Stepwise changes to an antibody Fv against a bacterial YCII-related domain-containing protein

The target was a bacterial YCII-related domain-containing protein: MKFFLIELEYLVPLEKLDQAVPAHREFLQTLYDIGTLLLSGPKEPRNGGMIIAKSISLEKISETMKEDPFAKLGYANYKYTEFHPVKHQTFLKSWLES

The starting Fv, with heavy chain (HC) and light chain (LC) each numbered sequentially: VH: EVQLVESGGGLVQPGGSLRLSCAASGFTSSDYYYHWVRQAPGKGLEWVASIEPDESYISYADSVKGRFTISADTSKNTAYLQMNSLRAEDTAVYYCARGIQTSGGYTTGYLAYWGQGTLVTVSS VL: DIQMTQSPSSLSASVGDRVTITCRASQSIFIFLAWYQQKPGKAPKLLIYSASKLQSGVPSRFSGSRSGTDFTLTISSLQPEDFATYYCQQGFLFPLTFGQGTKVEIK

Backbone model:
Amino acid sequence: MKFFLIELEYLVPLEKLDQAVPAHREFLQTLYDIGTLLLSGPKEPRNGGMIIAKSISLEKISETMKEDPFAKLGYANYKYTEFHPVKHQTFLKSWLES
Amino acid sequence: EVQLVESGGGLVQPGGSLRLSCAASGFTSSDYYYHWVRQAPGKGLEWVASIEPDESYISYADSVKGRFTISADTSKNTAYLQMNSLRAEDTAVYYCARGIQTSGGYTTGYLAYWGQGTLVTVSS
Amino acid sequence: DIQMTQSPSSLSASVGDRVTITCRASQSIFIFLAWYQQKPGKAPKLLIYSASKLQSGVPSRFSGSRSGTDFTLTISSLQPEDFATYYCQQGFLFPLTFGQGTKVEIK
Repeated sequence: MKFFLIELEYLVPLEKLDQAVPAHREFLQTLYDIGTLLLSGPKEPRNGGMIIAKSISLEKISETMKEDPFAKLGYANYKYTEFHPVKHQTFLKSWLES
Repeated sequence: EVQLVESGGGLVQPGGSLRLSCAASGFTSSDYYYHWVRQAPGKGLEWVASIEPDESYISYADSVKGRFTISADTSKNTAYLQMNSLRAEDTAVYYCARGIQTSGGYTTGYLAYWGQGTLVTVSS
Repeated sequence: DIQMTQSPSSLSASVGDRVTITCRASQSIFIFLAWYQQKPGKAPKLLIYSASKLQSGVPSRFSGSRSGTDFTLTISSLQPEDFATYYCQQGFLFPLTFGQGTKVEIK
């Protein structure tokens, strides 16, 4: 199991992006439901977003994220950084090991 | 069992104001979006406004922007629609609606739960 | 805004008939389409979401399908309680938009 920080950079004005936010959140919910995502949210300032995910590979998680409405519309770029969570709060153990 | 109950409809003169309420009960999470959808007599459905309960997302139809304000109070499980500068074309039954509830969460773009509607009549 | 064009605007059919209602989106909405049934004096009822997924408690005679931007609601064997107006709705982009409705009358 590998762990990724996924950074989104918004490519369109927030007014246009906000039209697709409900569909984007619905897509993310499907990934939360199967345990792929730990957490997500907009950056401050709101020029993009951050997602913490797990996957067997970069190839798999990047292919999965192509189904994001933001990706389908060309509204965001995605940057993937793999990291190793060697230290964590104990309440995260179940997500990290499942 | 989930339930949505609208209130606050009535007869008002053009230029007047009304405040609609949508009381929610039986939902497993407060995170569900509230939607207002209206239907003029003998006409189809028109989306009016949506709000995420923490107010991090709010959207309005062009026909109501600047006149209507949607809000939510998560402590009361209630959404509101403040309607100002009412016009004859705002005459409709106003429905409150919320998304699909699933075992892993819910959706926001599909309207699974509807209230009974409240009638707003704008007439001189 | 995404326009949803429904056809026909009305139809009459007999109990047991196969009924088909179509809805066309003005641009791609992928699978983000819902179908609603509304009886006179009642709130709409969700039938189908995500183009083809049947909502809980909805009879299996209702089904949905998609071909590109064209969406179809099918009632395989029309029942007397299916007299209603049907709406499609896209849930992909705000503003959320509905088709103009299809009134189904039973002969």

Nothing here was measured; all structures and binding effects are computational predictions.

Step 1 was LC F92K, at a CDR-L3 phenylalanine that lay against target Ala23, Pro69 and Leu73. The change was predicted to make the Fv far less sticky toward the target, and it was dropped. The variant could not be placed reliably, so its contacts are unknown. Those target side chains are all nonpolar, and a charged lysine was probably a poor substitute for a ring covering them.

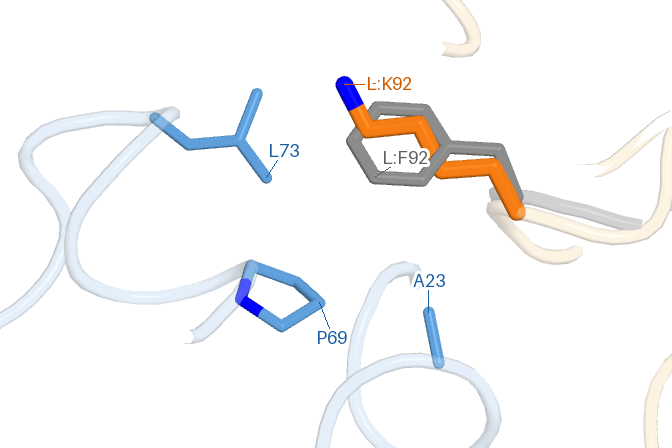
LC F92K overlaid on the parent's pose near target Ala23, Pro69 and Leu73, with the old side chain gray, the new one orange and target residues blue. Each close-up shows one of several predicted models, with close polar atoms joined by dashes; the text follows the consensus of the predictions, so the two can differ.

Step 2 was HC Y110R, in CDR-H3, where the tyrosine only grazed target Glu26. Predicted binding was about the same, and the parent stayed. The arginine leaned on Glu26 and formed a salt bridge with it, but HC Tyr57 stopped packing against target Val21 and Pro22. Gain and loss may have cancelled.

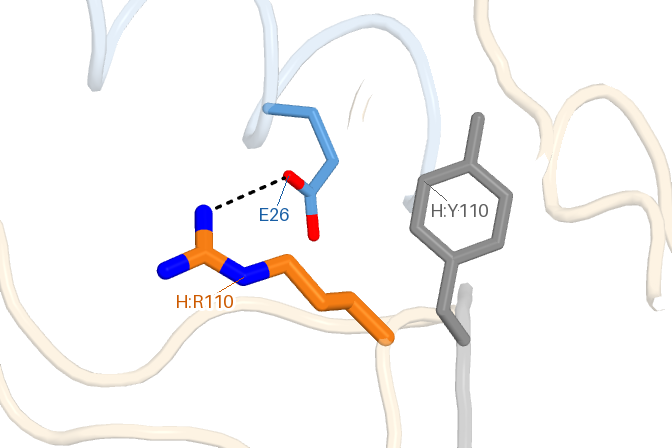
HC Y110R beside target Glu26.

Step 3 combined LC F30W and LC F92H. In CDR-L1, LC Phe30 rested on target Lys72, while LC Phe92 covered target Ala23, Pro69 and Leu73. The pair was classed as strongly affinity-reducing in the prediction and was discarded. No trustworthy pose emerged. Histidine is more polar than phenylalanine, which would fit the lysine result, but the bulkier tryptophan could also have been responsible.

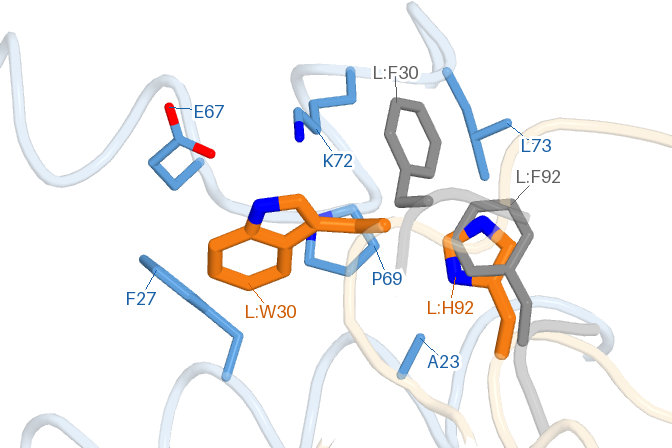
LC F92H and LC F30W with target Ala23, Phe27, Glu67, Pro69, Lys72 and Leu73.

Step 4 paired HC Y57D with HC G104L. HC Tyr57, in CDR-H2, hydrogen-bonded to the backbone of target Asp18 and packed against Asp18, Val21 and Pro22. HC Gly104, in CDR-H3, bonded through its backbone to target Gln29. The variant was predicted to perform far worse than the parent and was set aside. Its placement was again uncertain. Trading a broad ring for a negative charge near Asp18 looks costly, though the leucine's share is unknown.

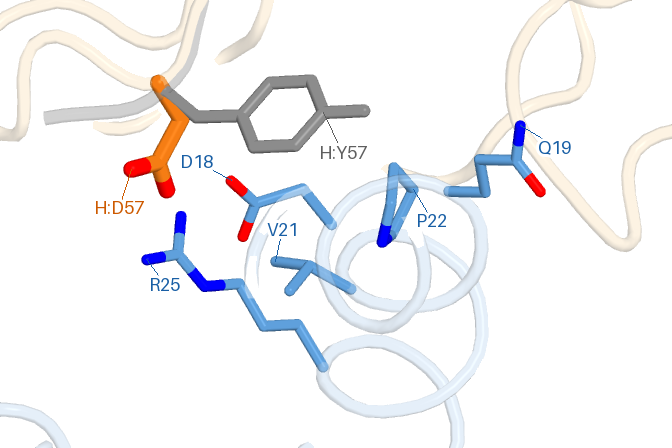
HC Y57D overlaid on the parent's pose, with target Asp18, Gln19, Val21, Pro22 and Arg25.

Step 5 was HC G104T, at the glycine whose backbone bonded to target Gln29. Affinity was estimated to be far higher, and this became the parent. The threonine hydrogen-bonded to target Gln29 and Asp33, packed against Tyr32 and reached Asp33 through its backbone too. HC Thr102 gained a bond to Gln29, while HC Thr108 and LC Leu96 settled onto target Pro22 as HC Tyr57 left it. Threonine probably suited this site because it offers a hydroxyl to polar neighbors and a methyl group for packing.

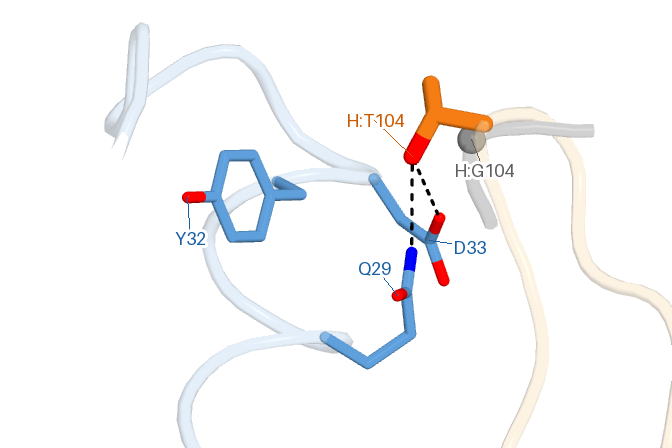
HC G104T with target Gln29, Tyr32 and Asp33, the old binder overlaid on the new pose.

Step 6 made LC F30Y and LC L93I, at residues lying against target Lys72 and against target Gln19 and Ala20, respectively. This Fv was expected to bind far more weakly than the parent and was not kept. Both new side chains retained the old partners, and only the packing of LC Leu96 on target Pro22 disappeared. The contacts do not explain so large a drop.

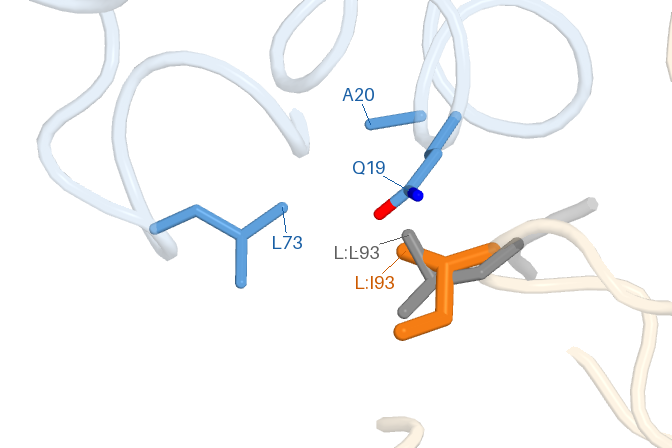
LC L93I with target Gln19, Ala20 and Leu73.

Step 7 was HC S103G, removing a CDR-H3 hydroxyl that hydrogen-bonded to target Asp33. The change left the Fv less sticky in the prediction, so the parent remained. Glycine made no lasting contact, HC Thr104 lost its backbone bond to Asp33, and LC Leu96 came off target Pro22. A more flexible loop may have held its neighboring residues less well.

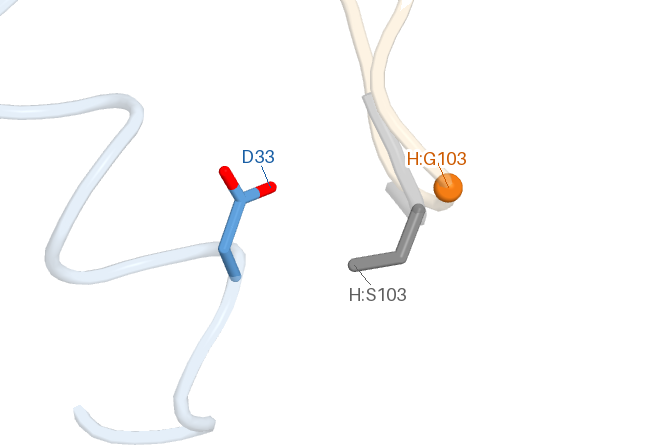
HC S103G beside target Asp33.

Step 8 was HC T108M, at a CDR-H3 threonine sitting on target Pro22. Computed binding was weaker, and the change was dropped. Methionine packed against target Arg25 instead and bonded through its backbone to Glu26, while LC Leu96 also lost Pro22. The short, branched threonine seems to have fitted against the proline better than a long, flexible chain.

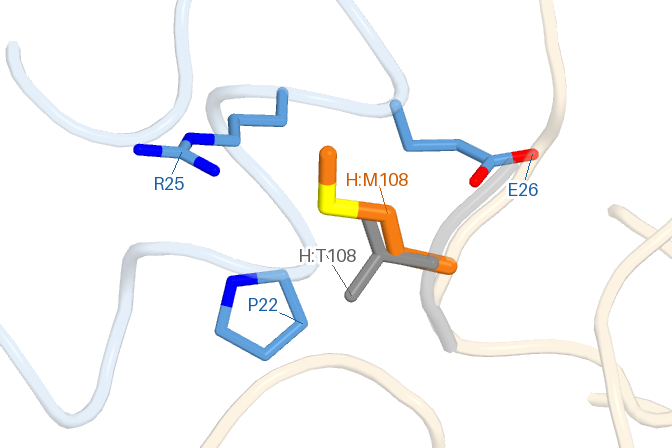
HC T108M with target Pro22, Arg25 and Glu26.

Step 9 combined HC E55D and HC S103P. HC Glu55, in CDR-H2, had no consistent partner, and HC Ser103 bonded to target Asp33. The pair was predicted to be affinity-enhancing and was carried forward. The aspartate formed a salt bridge with target Arg25, the proline packed against Asp33, and the HC Gly109 backbone gained a bond to target Glu26. The shorter acid may have been better positioned, and proline may have stiffened the loop where glycine loosened it. Neither was tested alone, but the serine hydroxyl was evidently dispensable in this combination.

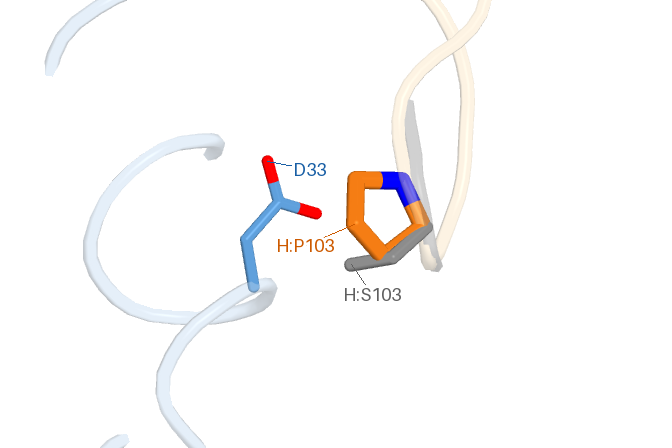
HC S103P beside target Asp33.

Step 10 paired HC T102I with LC F32L. HC Thr102 hydrogen-bonded to target Gln29 and Asp33 and packed on Gln29, while LC Phe32, in CDR-L1, lay across target Ala23, Glu26 and Pro69. The variant performed far worse than the parent in the modelling and was discarded. It had no dependable pose. Isoleucine lacks the hydroxyl and leucine lacks the flat ring, and either loss could have mattered.

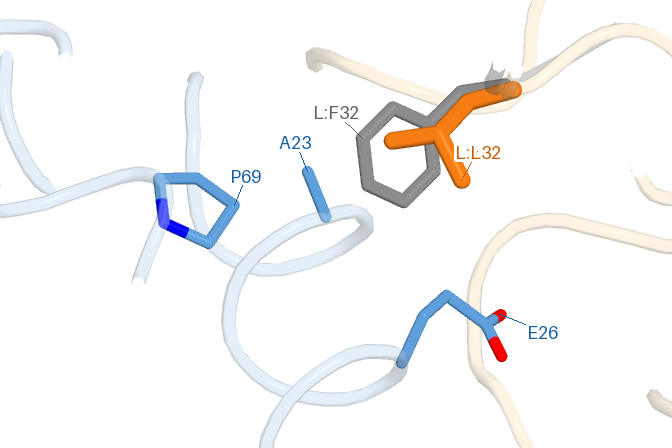
LC F32L overlaid on the parent's pose, with target Ala23, Glu26 and Pro69.

Step 11 was HC G109I, at the CDR-H3 glycine whose backbone bonded to target Glu26. Estimated affinity was higher, making this the new parent. Isoleucine packed against target Pro22 and Glu26 in place of that bond. HC Tyr33 and HC Tyr57 also picked up Pro22, and HC Tyr33 bonded to target Arg25, although HC Thr102 stopped packing on target Gln29 and LC Phe92 on target Ala23. The new side chain probably filled spare room over the proline.

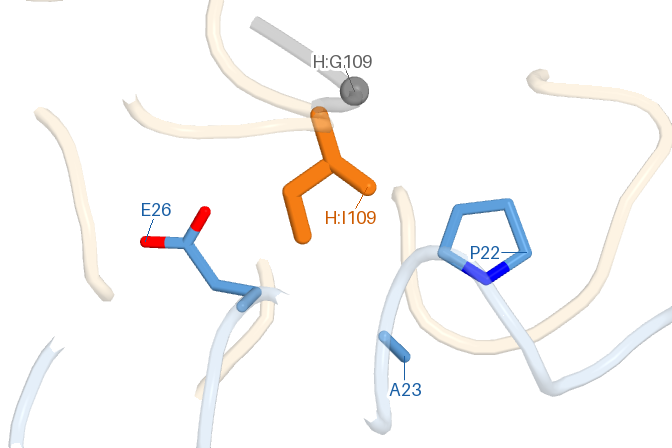
HC G109I with target Pro22, Ala23 and Glu26.

Step 12 was LC G91Y, at a CDR-L3 glycine that just brushed target Ala23. This Fv was predicted to bind far more weakly and was set aside. The tyrosine packed against target Glu26, HC Tyr106 reached target Arg25, and the packing lost from HC Thr102 and LC Phe92 returned. However, HC Tyr33 lost its bond to Arg25, and HC Tyr57 lost both its bond to the target Asp18 backbone and its packing on Val21. Bulk here may have shifted the target away from those HC anchors.

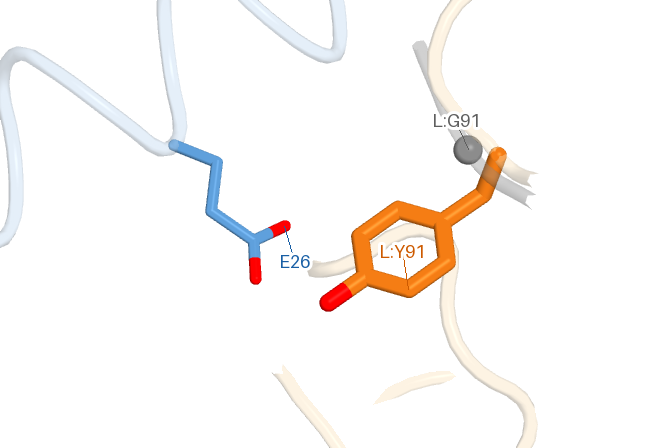
LC G91Y beside target Glu26.

Step 13 combined HC T107S and LC F94L. HC Thr107 rested on target Glu26, and LC Phe94 packed against target Gln19 and Pro22, with a backbone-to-backbone bond to Gln19. Together they made the Fv stickier in the prediction, and both were kept. Serine hydrogen-bonded to Glu26, while leucine preserved the phenylalanine's contacts. The salt bridge from HC Asp55 to target Arg25, which had lapsed, reappeared, and HC Tyr33 left Pro22. The new polar contacts are a plausible explanation, but the credit cannot be divided.

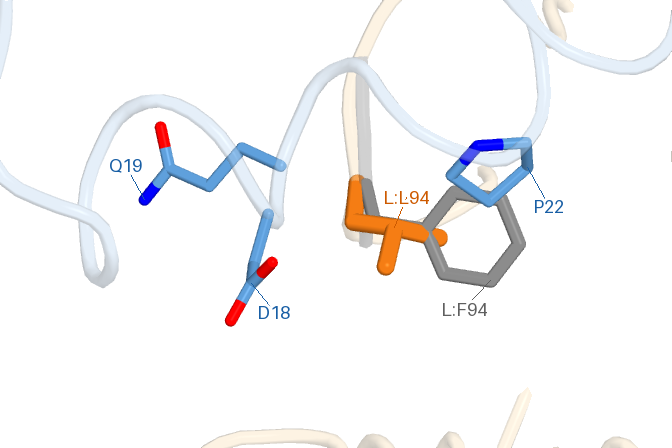
LC F94L with target Asp18, Gln19 and Pro22.

Step 14 made HC S107L and LC L94I, replacing the serine bonded to target Glu26 and the leucine against target Gln19 and Pro22. Modelled binding was weaker, so the parent stayed. Isoleucine kept the same contacts, whereas the new leucine packed on target Glu26 and Gln29 without a hydrogen bond. HC Asp55 lost its salt bridge, and HC Thr108 lost Pro22. A greasy group among polar residues is the more obvious suspect, though it was not isolated.

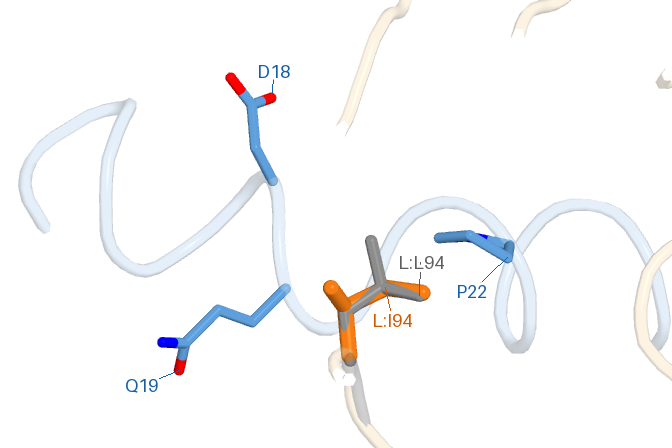
LC L94I with target Asp18, Gln19 and Pro22.

Step 15 paired HC D55W with LC G91L. HC Asp55 formed the salt bridge to target Arg25, and LC Gly91 skimmed target Ala23. The pair was computed to be affinity-reducing and was dropped. Tryptophan packed against Arg25 without pairing its charge, and leucine still hardly reached Ala23. Hydrogen bonds were lost from HC Tyr33 to Arg25, from the HC Thr104 backbone to target Asp33 and from HC Ser107 to target Glu26. Gains by HC Thr108 and HC Ile109 at Glu26, and by HC Thr102 at target Gln29, apparently did not compensate. Either the missing charge or crowding at LC 91 could be responsible.

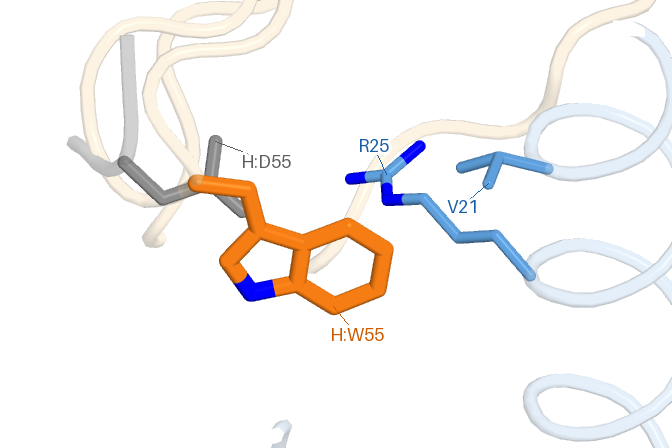
HC D55W with target Val21 and Arg25.

The best design came from step 13 and carried HC E55D, S103P, G104T, T107S and G109I, plus LC F94L. It was predicted to bind far better than the start, with a confidently modelled interface.

Its sequence was: VH: EVQLVESGGGLVQPGGSLRLSCAASGFTSSDYYYHWVRQAPGKGLEWVASIEPDDSYISYADSVKGRFTISADTSKNTAYLQMNSLRAEDTAVYYCARGIQTPTGYSTIYLAYWGQGTLVTVSS VL: DIQMTQSPSSLSASVGDRVTITCRASQSIFIFLAWYQQKPGKAPKLLIYSASKLQSGVPSRFSGSRSGTDFTLTISSLQPEDFATYYCQQGFLLPLTFGQGTKVEIK

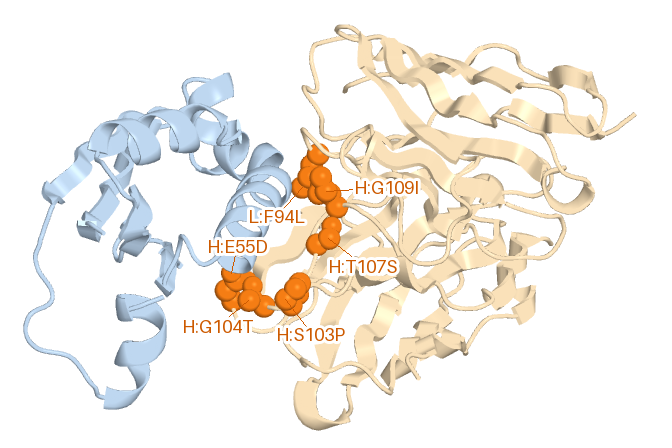
The whole final complex, with the target pale blue, the binder pale orange and side chains differing from the start as orange spheres.

The predictions favored a binder that matched the changing chemistry along the target's helical surface from Asp18 to Asp33. Around target Gln19 to Pro22, they favored close packing from HC Tyr57, Thr108 and Ile109 and LC Leu93 and Leu94, with hydrogen bonds to the target backbone. Target Arg25 was well served by an acid at HC 55 and by HC Tyr33. The polar stretch of target Glu26, Gln29 and Asp33 suited small hydroxyl side chains at HC 102, 104, 107 and 108, perhaps steadied by HC Pro103. Alongside, phenylalanines at LC 30, 32 and 92 covered target Ala23, Pro69, Lys72 and Leu73.

The predictions disfavored a charge at LC 92, bulk at LC 91, glycine at HC 103 and methionine at HC 108. Less certainly, because the changes came in pairs, they argued against replacing HC Tyr57 or the LC 30 and 32 phenylalanines, and against greasy substitutes at HC 55, 102 and 107.